Biochemist: This site mixes exposed hydrophobic side chains with lysines, an arginine and polar strand residues, so a binder has to cover greasy patches without stranding charges. What can we learn about doing that on the DUF4468 domain-containing protein from Solitalea?

The target sequence is: MKSSFVIAVILIIGHFSVNAQKNVQIPLRNGKVMYADTVFINNTPKSVIYERSKNWILKNFPIQNKDFNEVNKNDSLITACGSMEFSQMDLHNLNQVVIDYKIQIEVYDNAYVYKFCNFKGRLYEKSQYTSVAASKISIEEDYAQYLKKPKMNDYTRRVKQFYKLINQQLLSFNTDMETKEPVSIEYERGPHLE

The starting minibinder, 91 residues long, is: MSKEEQYKFLEDAMKLYEKYNNFFAKFEDDEMLDLLDELANLMYKIKRAIENGDGSSSGFFFSSSDGLSVDELFDELYKKIEELLEKVRKR

Folding the sequences together gives this model.
């Protein structure tokens, strides 16, 4: 086999394996899932960007961030928790997958830098007789399996569901950060809102 | 719908899911399996809404049901099933 041919084939395979899945691309840094970007917003003061970030976090993840103000005393940096859930069905049960993650947002005049990272998944299986025991899942491990063998099985379906949900959350986040009209967030949407 | 009718409809939807999931997994039909995953997510939302009482989606820490009633969720389930069956006919 010619060395030139082998090198060209390896480069094509390597590029395809790193960057391009036709349906799913999950960004990795040091082997860990991380969604990060720097976003510029014209004519938007730091305080407005901070409030938009806080509003989006508390709208979507209120329970995970009930101590938001105690954790976030620096008006240039937000640390928060994000979460998502979807189901996987076995023969008799709709099981729940929950994926929790860390949110960090650096806030500047006319810009924000975000990082969604530290994704931790759990599978909750339910039976009619006992409480569900949670087992750990790793999106990084599922994605590695998907890249090796992109067949529609449990790890591929988890990867695809994660991909859809995280992109929906990122779109929602970036949309809210760029909205000139404030989203109406009424603190009395439920009977116990404060 | 009565709670008994809700559970019966949900049970029938789950059986329909199992039938087509087993079938399309054999043929590795990604489009149909993606649709079936959407159906499973919707059935899960409904199951939790019924178990938490009427119209309660606020029990989800990160739920996207956004105040949909149980009846509205069943309407969405019906529409998703119709979409599934239409795509099955075209196969």
């Amino acid at each position: 086999m010619k060395s030139s041919f082998v090198i060209a084939v390896i480069l094509i395979i390597g590029h395809f394996s790193v960057n391009a899945q036709k349906n799913v691309q999950i960004p990795l840094r040091n082997g860990k899932v991380m969604y990060a970007d720097t976003v510029f917003i014209n004519n938007t003061p730091k305080s407005v960007i901070y409030e938009r970030s806080k509003n989006w976090i508390l709208k979507n993840f209120p329970i995970q961030n009930k101590d938001f103000n105690e954790v976030n005393k620096n008006d240039s940096l937000i640390t928060a928790c994000g979460s998502m859930e979807f189901s996987q069905m076995d023969l008799h049960n709709l099981n729940q997958v929950v994926i929790d993650y860390k949110i960090q947002i650096e806030v500047y005049d006319n810009a924000y830098v975000y990082k969604f990272c530290n994704f931790k998944g759990r599978l909750y299986e339910k039976s009619q007789y006992t409480s569900v025991a949670a087992s750990k899942i790793s999106i990084e491990e599922d994605y590695a399996q998907y890249l090796k063998k992109p067949k529609m099985n449990d790890y591929t379906r988890r990867v695809k569901q994660f991909y859809k949900l995280i992109n929906q959350q990122l779109l929602s986040f970036n949309t809210d950060m760029e909205t000139k009209e404030p989203v109406s967030i009424e603190y009395e949407r439920g009977p116990h809102l404060e | 719908m009565s709670k008994e009718e809700q559970y019966k409809f949900l049970e029938d939807a789950m059986k329909l899911y199992e039938k087509y999931n087993n079938f399309f997994a054999k043929f590795e039909d990604d489009e149909m399996l993606d649709l079936l995953d959407e159906l499973a997510n919707l059935m899960y939302k409904i199951k939790r809404a019924i178990e938490n009482g009427d119209g309660s989606s606020s029990g989800f820490f990160f739920s996207s049901s956004d105040g949909l009633s149980v009846d509205e969720l069943f309407d969405e389930l019906y529409k998703k099933i119709e979409e599934l069956l239409e795509k099955v006919r075209k196969r």

Structural biologist: It meets the site with two helices and nearby loops. All structures and outcomes here are computed, with no binding measurements behind them. Each design is compared with the template, the best one so far.

Biochemist: What does N41W do? The binder's N41, in helix 2, packs against target F86 and hydrogen-bonds to Q161 and the S87 backbone.

Structural biologist: It is predicted to weaken binding, and no reliable pose emerges. Tryptophan is probably too bulky here, and it cannot reproduce the amide's hydrogen bonding.

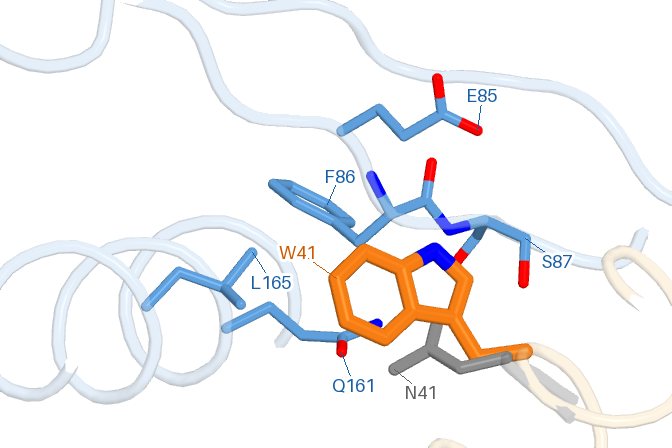
N41W near E85, F86, S87, Q161 and L165, with the old side chain gray, the new one orange and target residues blue. These views use one predicted model apiece and draw its polar contacts as dashes; the description keeps to bonds found in a majority of the models.

Biochemist: And D37V, in the same helix? The aspartate forms a salt bridge with target R157 and rests against Q161.

Structural biologist: That is computed to be unfavorable, with the binder's placement left uncertain. Valine has no charge to offer the arginine, which is the likely cost.

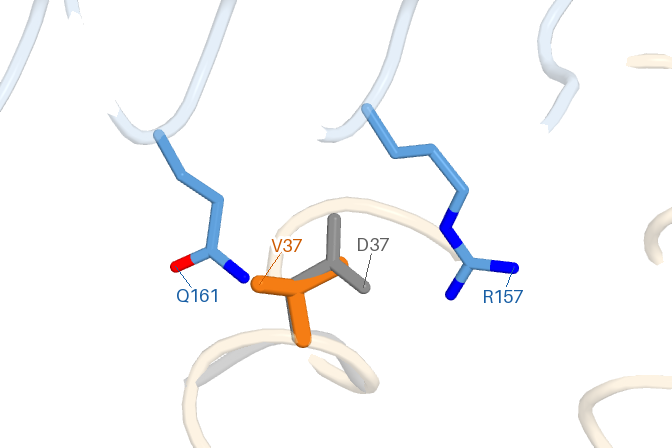
D37V with target R157 and Q161.

Biochemist: S65Y changes a binder loop serine that has no consistent target contact.

Structural biologist: The predicted effect is positive, and this becomes the template. The tyrosine makes no lasting contact either, but the pose shifts and binder L33 gains a backbone hydrogen bond to target R157. Any benefit seems indirect, and the contacts do not reveal its origin.

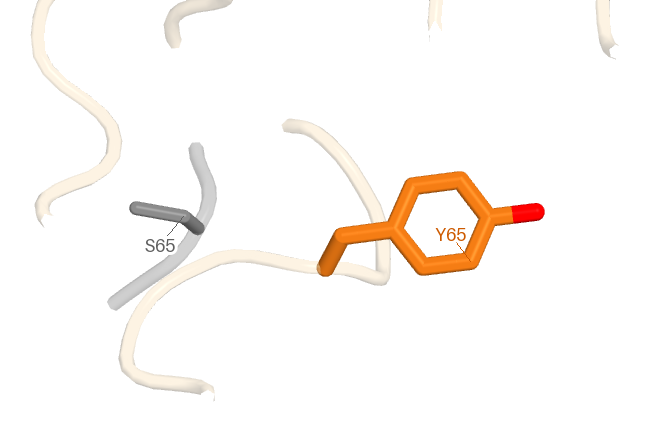
S65Y, with no target residue near enough to draw.

Biochemist: What about K15D, in helix 1? That lysine also lacks a regular partner.

Structural biologist: This design is predicted to bind more tightly and takes over as the template. D15 packs against target H92 and hydrogen-bonds to it. As the pose adjusts, binder E11 also hydrogen-bonds to H92, and M14 packs against it. A short carboxylate plausibly suits the imidazole better than lysine does, drawing the helix onto this target loop.

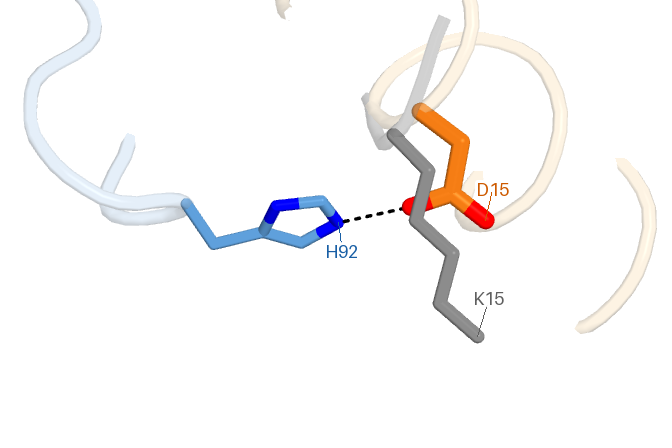
K15D with target H92.

Biochemist: How does Y17R/E28A/E51L fare? Y17 in helix 1 packs on target M89, loop residue E28 pairs with K151, and E51 in helix 2 hydrogen-bonds to Y129.

Structural biologist: It is computed to be strongly unfavorable, and the pose becomes unreliable. Aromatic packing, a salt bridge and a hydrogen bond are all disturbed together, so no single change can be blamed.

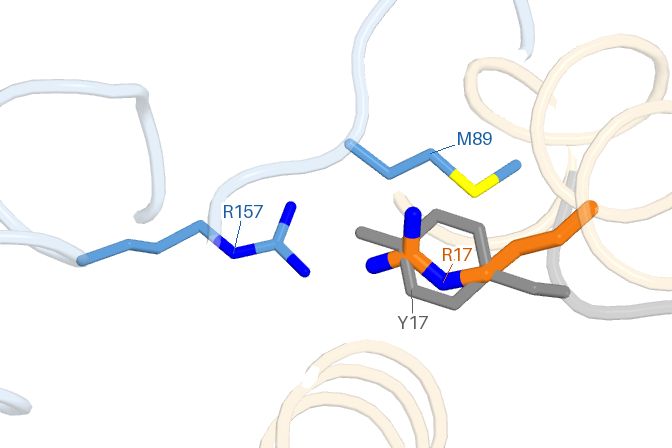
The Y17R change with target M89 and R157.

Biochemist: Take S57H, at a binder loop serine with no stable hold on the target.

Structural biologist: Predicted binding is essentially unchanged, so the template stays. The histidine only grazes target E85, and in the shifted pose binder F62 leaves target N60. Such a glancing contact probably adds little.

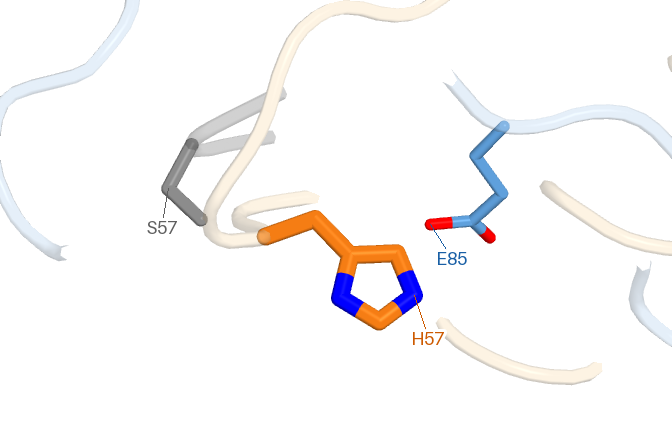
S57H with target E85.

Biochemist: What if Y17, which lies against target M89, is changed alone, as Y17D?

Structural biologist: The predicted effect is strongly negative, with no dependable pose. Target R157 is nearby, but an acid evidently does not compensate for the ring. Methionine packs well against aromatic faces, and aspartate offers no comparable surface.

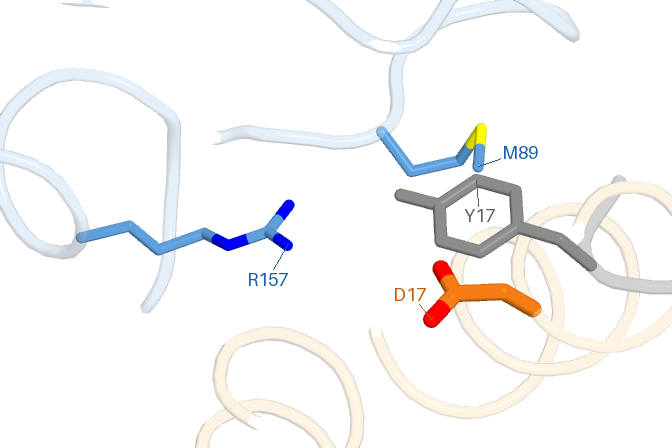
Y17D with target M89 and R157.

Biochemist: A40S adds a hydroxyl in helix 2, where the alanine just brushes target S87, M89 and L94.

Structural biologist: It is computed to be neutral and is not kept. S40 hydrogen-bonds to S87, but that may only repay the cost of taking the hydroxyl out of water.

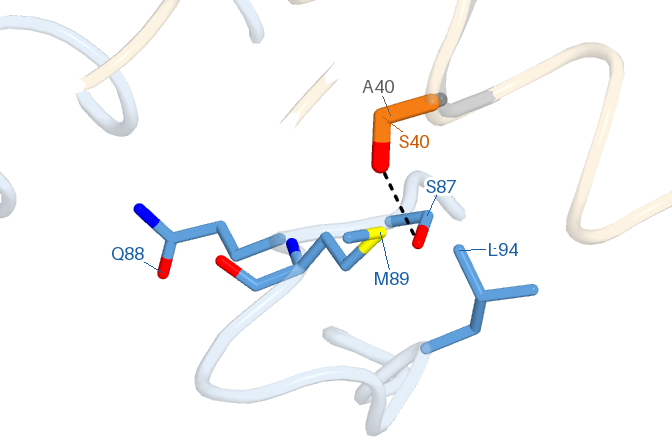
A40S with target S87, Q88, M89 and L94.

Biochemist: And M14Q? This helix 1 methionine nestles among target M89, H92 and L94.

Structural biologist: It is predicted to weaken binding greatly. Glutamine retains only the M89 contact. The pose moves, binder E11 and D15 lose their hydrogen bonds to H92, and binder M43 comes off L94. Despite its similar length, the polar amide seems a poor fit for this largely hydrophobic patch, and its neighbors suffer with it.

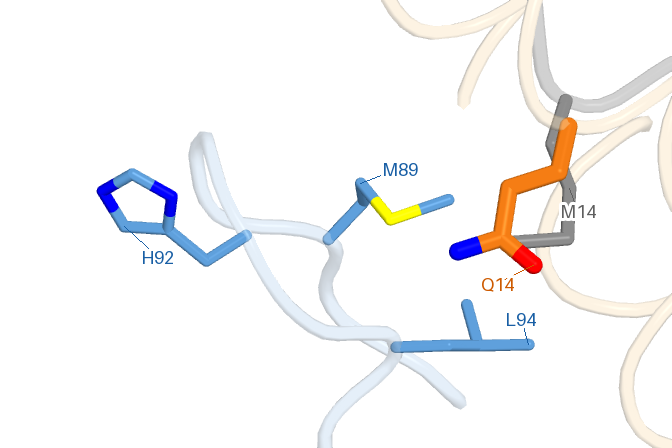
M14Q with target M89, H92 and L94.

Biochemist: What happens with L33M/K47Q/S63F? In helix 2, L33 packs on target M152 and R157, with a backbone hydrogen bond to the latter, while K47 skims L94 and Y129. Loop residue S63 has no persistent contact.

Structural biologist: Predicted binding hardly moves, and the template stands. M33 keeps the packing without the hydrogen bond, Q47 packs on L94, and F63 reaches target K164 and L165. However, the shifted pose loses binder E18's hydrogen bond to H92 and E28's salt bridge with K151. Gains and losses may cancel.

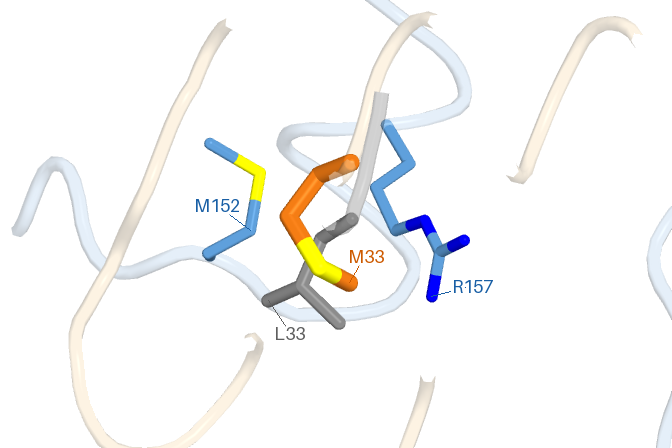
The L33M change with target M152 and R157.

Biochemist: E18M replaces that helix 1 glutamate, which hydrogen-bonds to target H92.

Structural biologist: The predicted effect is negligible, so we keep glutamate. M18 packs against M89 and H92, while binder E11 loses its hydrogen bond to the histidine. It looks like an even trade of polar contact for packing.

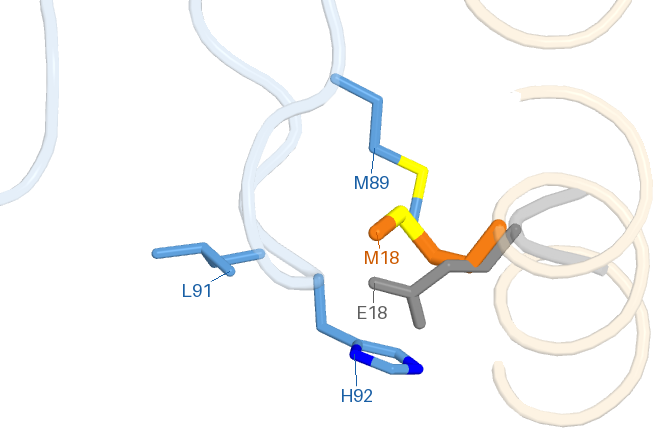
E18M with target M89, L91 and H92.

Biochemist: D37N keeps the shape of the aspartate that pairs with target R157 and packs on Q161. What follows?

Structural biologist: The design is predicted to bind far more weakly, and no convincing pose remains. Asparagine preserves size and polarity but removes the charge. Together with valine, it points to the salt bridge as this position's main contribution.

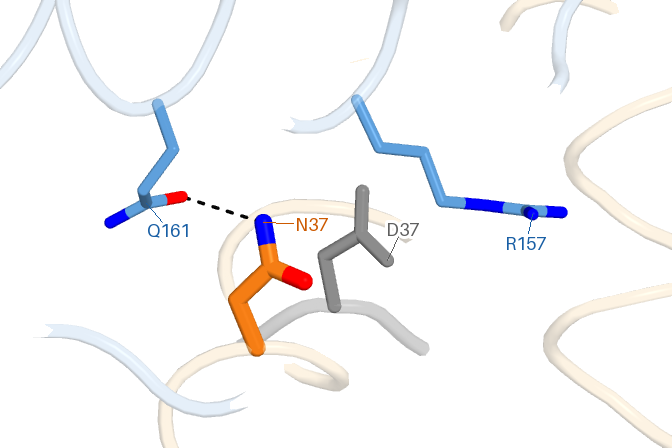
D37N with target R157 and Q161.

Biochemist: What of F61Y in the binder's loop, where the ring makes only slight contact with target L165?

Structural biologist: It is computed to make little difference and is not carried forward. The tyrosine settles against target M84 and E85 instead. This loop seems able to place either ring without much preference.

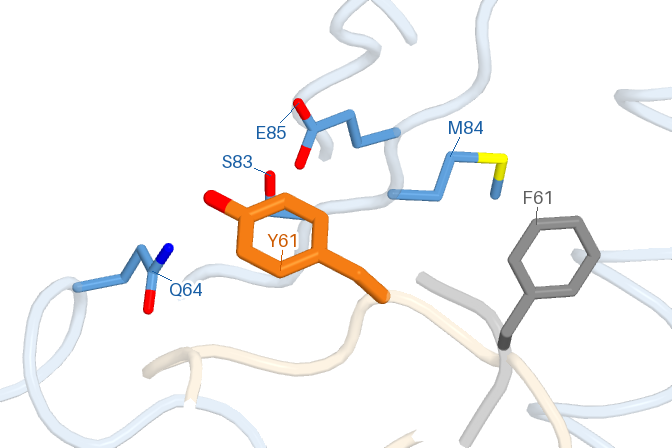
F61Y with target Q64, S83, M84 and E85.

Biochemist: Y17N puts a neutral amide in place of the ring packed on target M89.

Structural biologist: That is computed to be highly unfavorable, leaving no trustworthy pose. Since both asparagine and aspartate fare badly, an unwelcome charge cannot be the whole explanation. Loss of the large aromatic surface fits both, and fits the design containing arginine too.

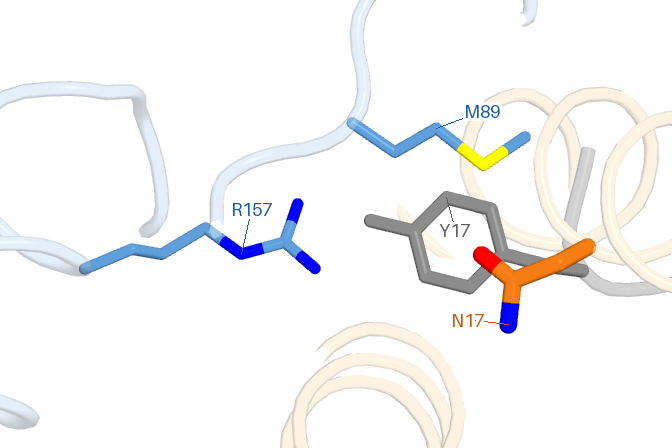
Y17N with target M89 and R157.

Biochemist: Consider D37Y/A40T/F62M. Binder D37 engages target R157 and Q161, A40 lightly touches S87, M89 and L94, and loop residue F62 packs on N60, Q168, Q169 and S172.

Structural biologist: The combination is predicted to weaken binding severely, and the pose is unresolved. Losing the charge at 37 is a plausible cause, given the single changes there, but the effects of threonine and methionine cannot be separated from it.

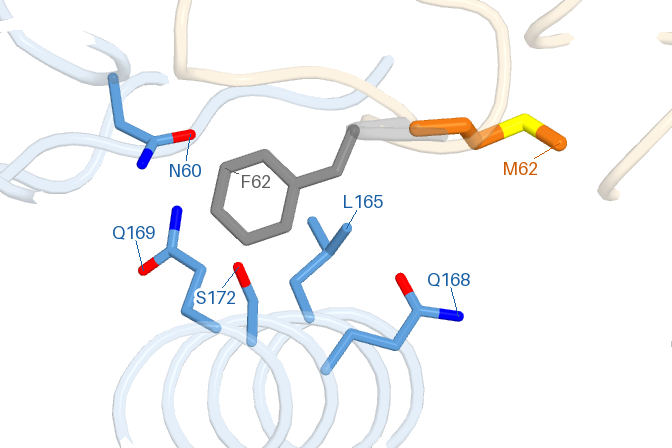
The F62M change with target N60, L165, Q168, Q169 and S172.

Biochemist: How about D30E/G59S/S63F? D30, in helix 2, packs on target M152 and pairs with K160. Loop residues G59 and S63 have no settled partners.

Structural biologist: This is predicted to strengthen binding, and it becomes the template. E30 keeps both interactions, S59 packs on and hydrogen-bonds to target E85, and F63 lies against S172. The pose shifts: binder F60 takes over target N60 and Q169 from F62, binder F61 gains F86, and E28 loses its salt bridge with K151. A better-seated loop may explain the gain, but no change is isolated, and S63F also appeared in a neutral design.

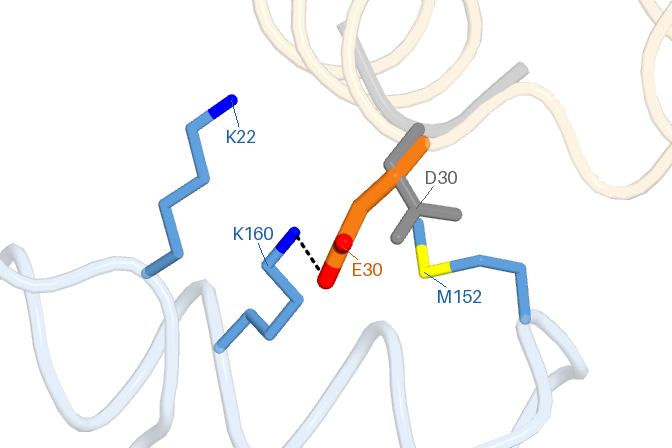
The D30E change with target K22, M152 and K160.

Biochemist: And M14L/E28Q/F63H? Binder M14 packs on target M89, H92 and L94, E28 on K151, and F63 on S172.

Structural biologist: The predicted effect is negative, so the template is retained. L14 holds M89 and L94 but misses H92. Binder E11 and E18 lose hydrogen bonds to that histidine, and E18 also leaves M89. H63 scarcely reaches target N60. On the other side, Q28 packs on K151 and M152 and hydrogen-bonds to the M152 backbone, while binder F61 gains L165. The looser hold on H92 echoes M14Q and may outweigh those gains, though any of the changes could contribute.

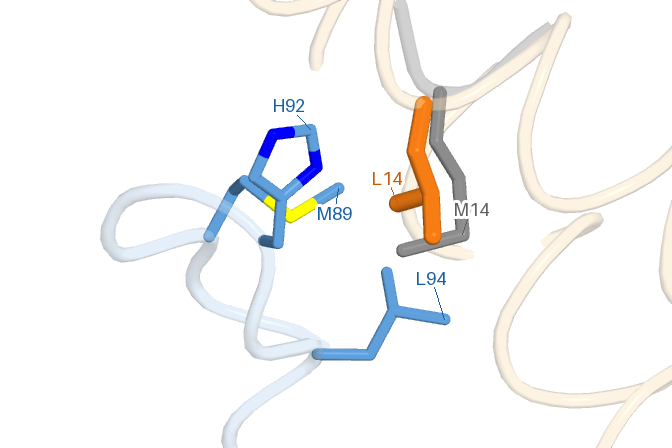
The M14L change with target M89, H92 and L94.

Biochemist: Which design comes out best overall?

Structural biologist: The one carrying K15D/D30E/G59S/S63F/S65Y. It is predicted to bind much more tightly than the starting design, with a confidently modelled interface.

Its sequence is: MSKEEQYKFLEDAMDLYEKYNNFFAKFEDEEMLDLLDELANLMYKIKRAIENGDGSSSSFFFFSYDGLSVDELFDELYKKIEELLEKVRKR

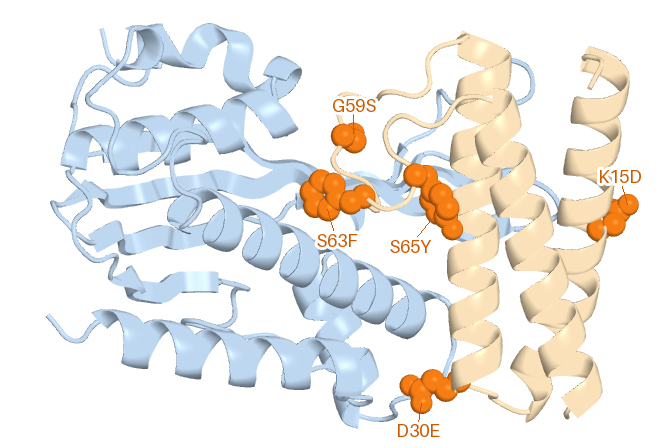
The final complex, with the target pale blue, the binder pale orange and side chains that differ from the start as orange spheres.

Biochemist: So what does this target want from a binder?

Structural biologist: In helix 1, the predictions favor methionine at 14 against target M89, H92 and L94, an aromatic ring at 17 over M89, and aspartate at 15 for H92, supported by binder E11 and E18. In helix 2, they favor a negative charge at 37 for target R157 and the compact amide of N41 beside S87 and Q161.

The best model also pairs binder E30 and D34 with target K160, and R48 with E85, and lays M43 and Y44 on L94. Its loop offers S59 to target E85 and spreads phenylalanines 60 to 63 over the neighboring strand and helices. Those contacts are less well tested individually, and the predicted benefit of binder Y65 remains unexplained.

The predictions argue against neutralizing 37, putting small polar residues at 17, making 14 polar or crowding 41. Positions 18, 40, 57 and 61 tolerate the changes tried, but their new contacts bring no predicted gain, so an added contact is best judged by what happens to the rest of the interface.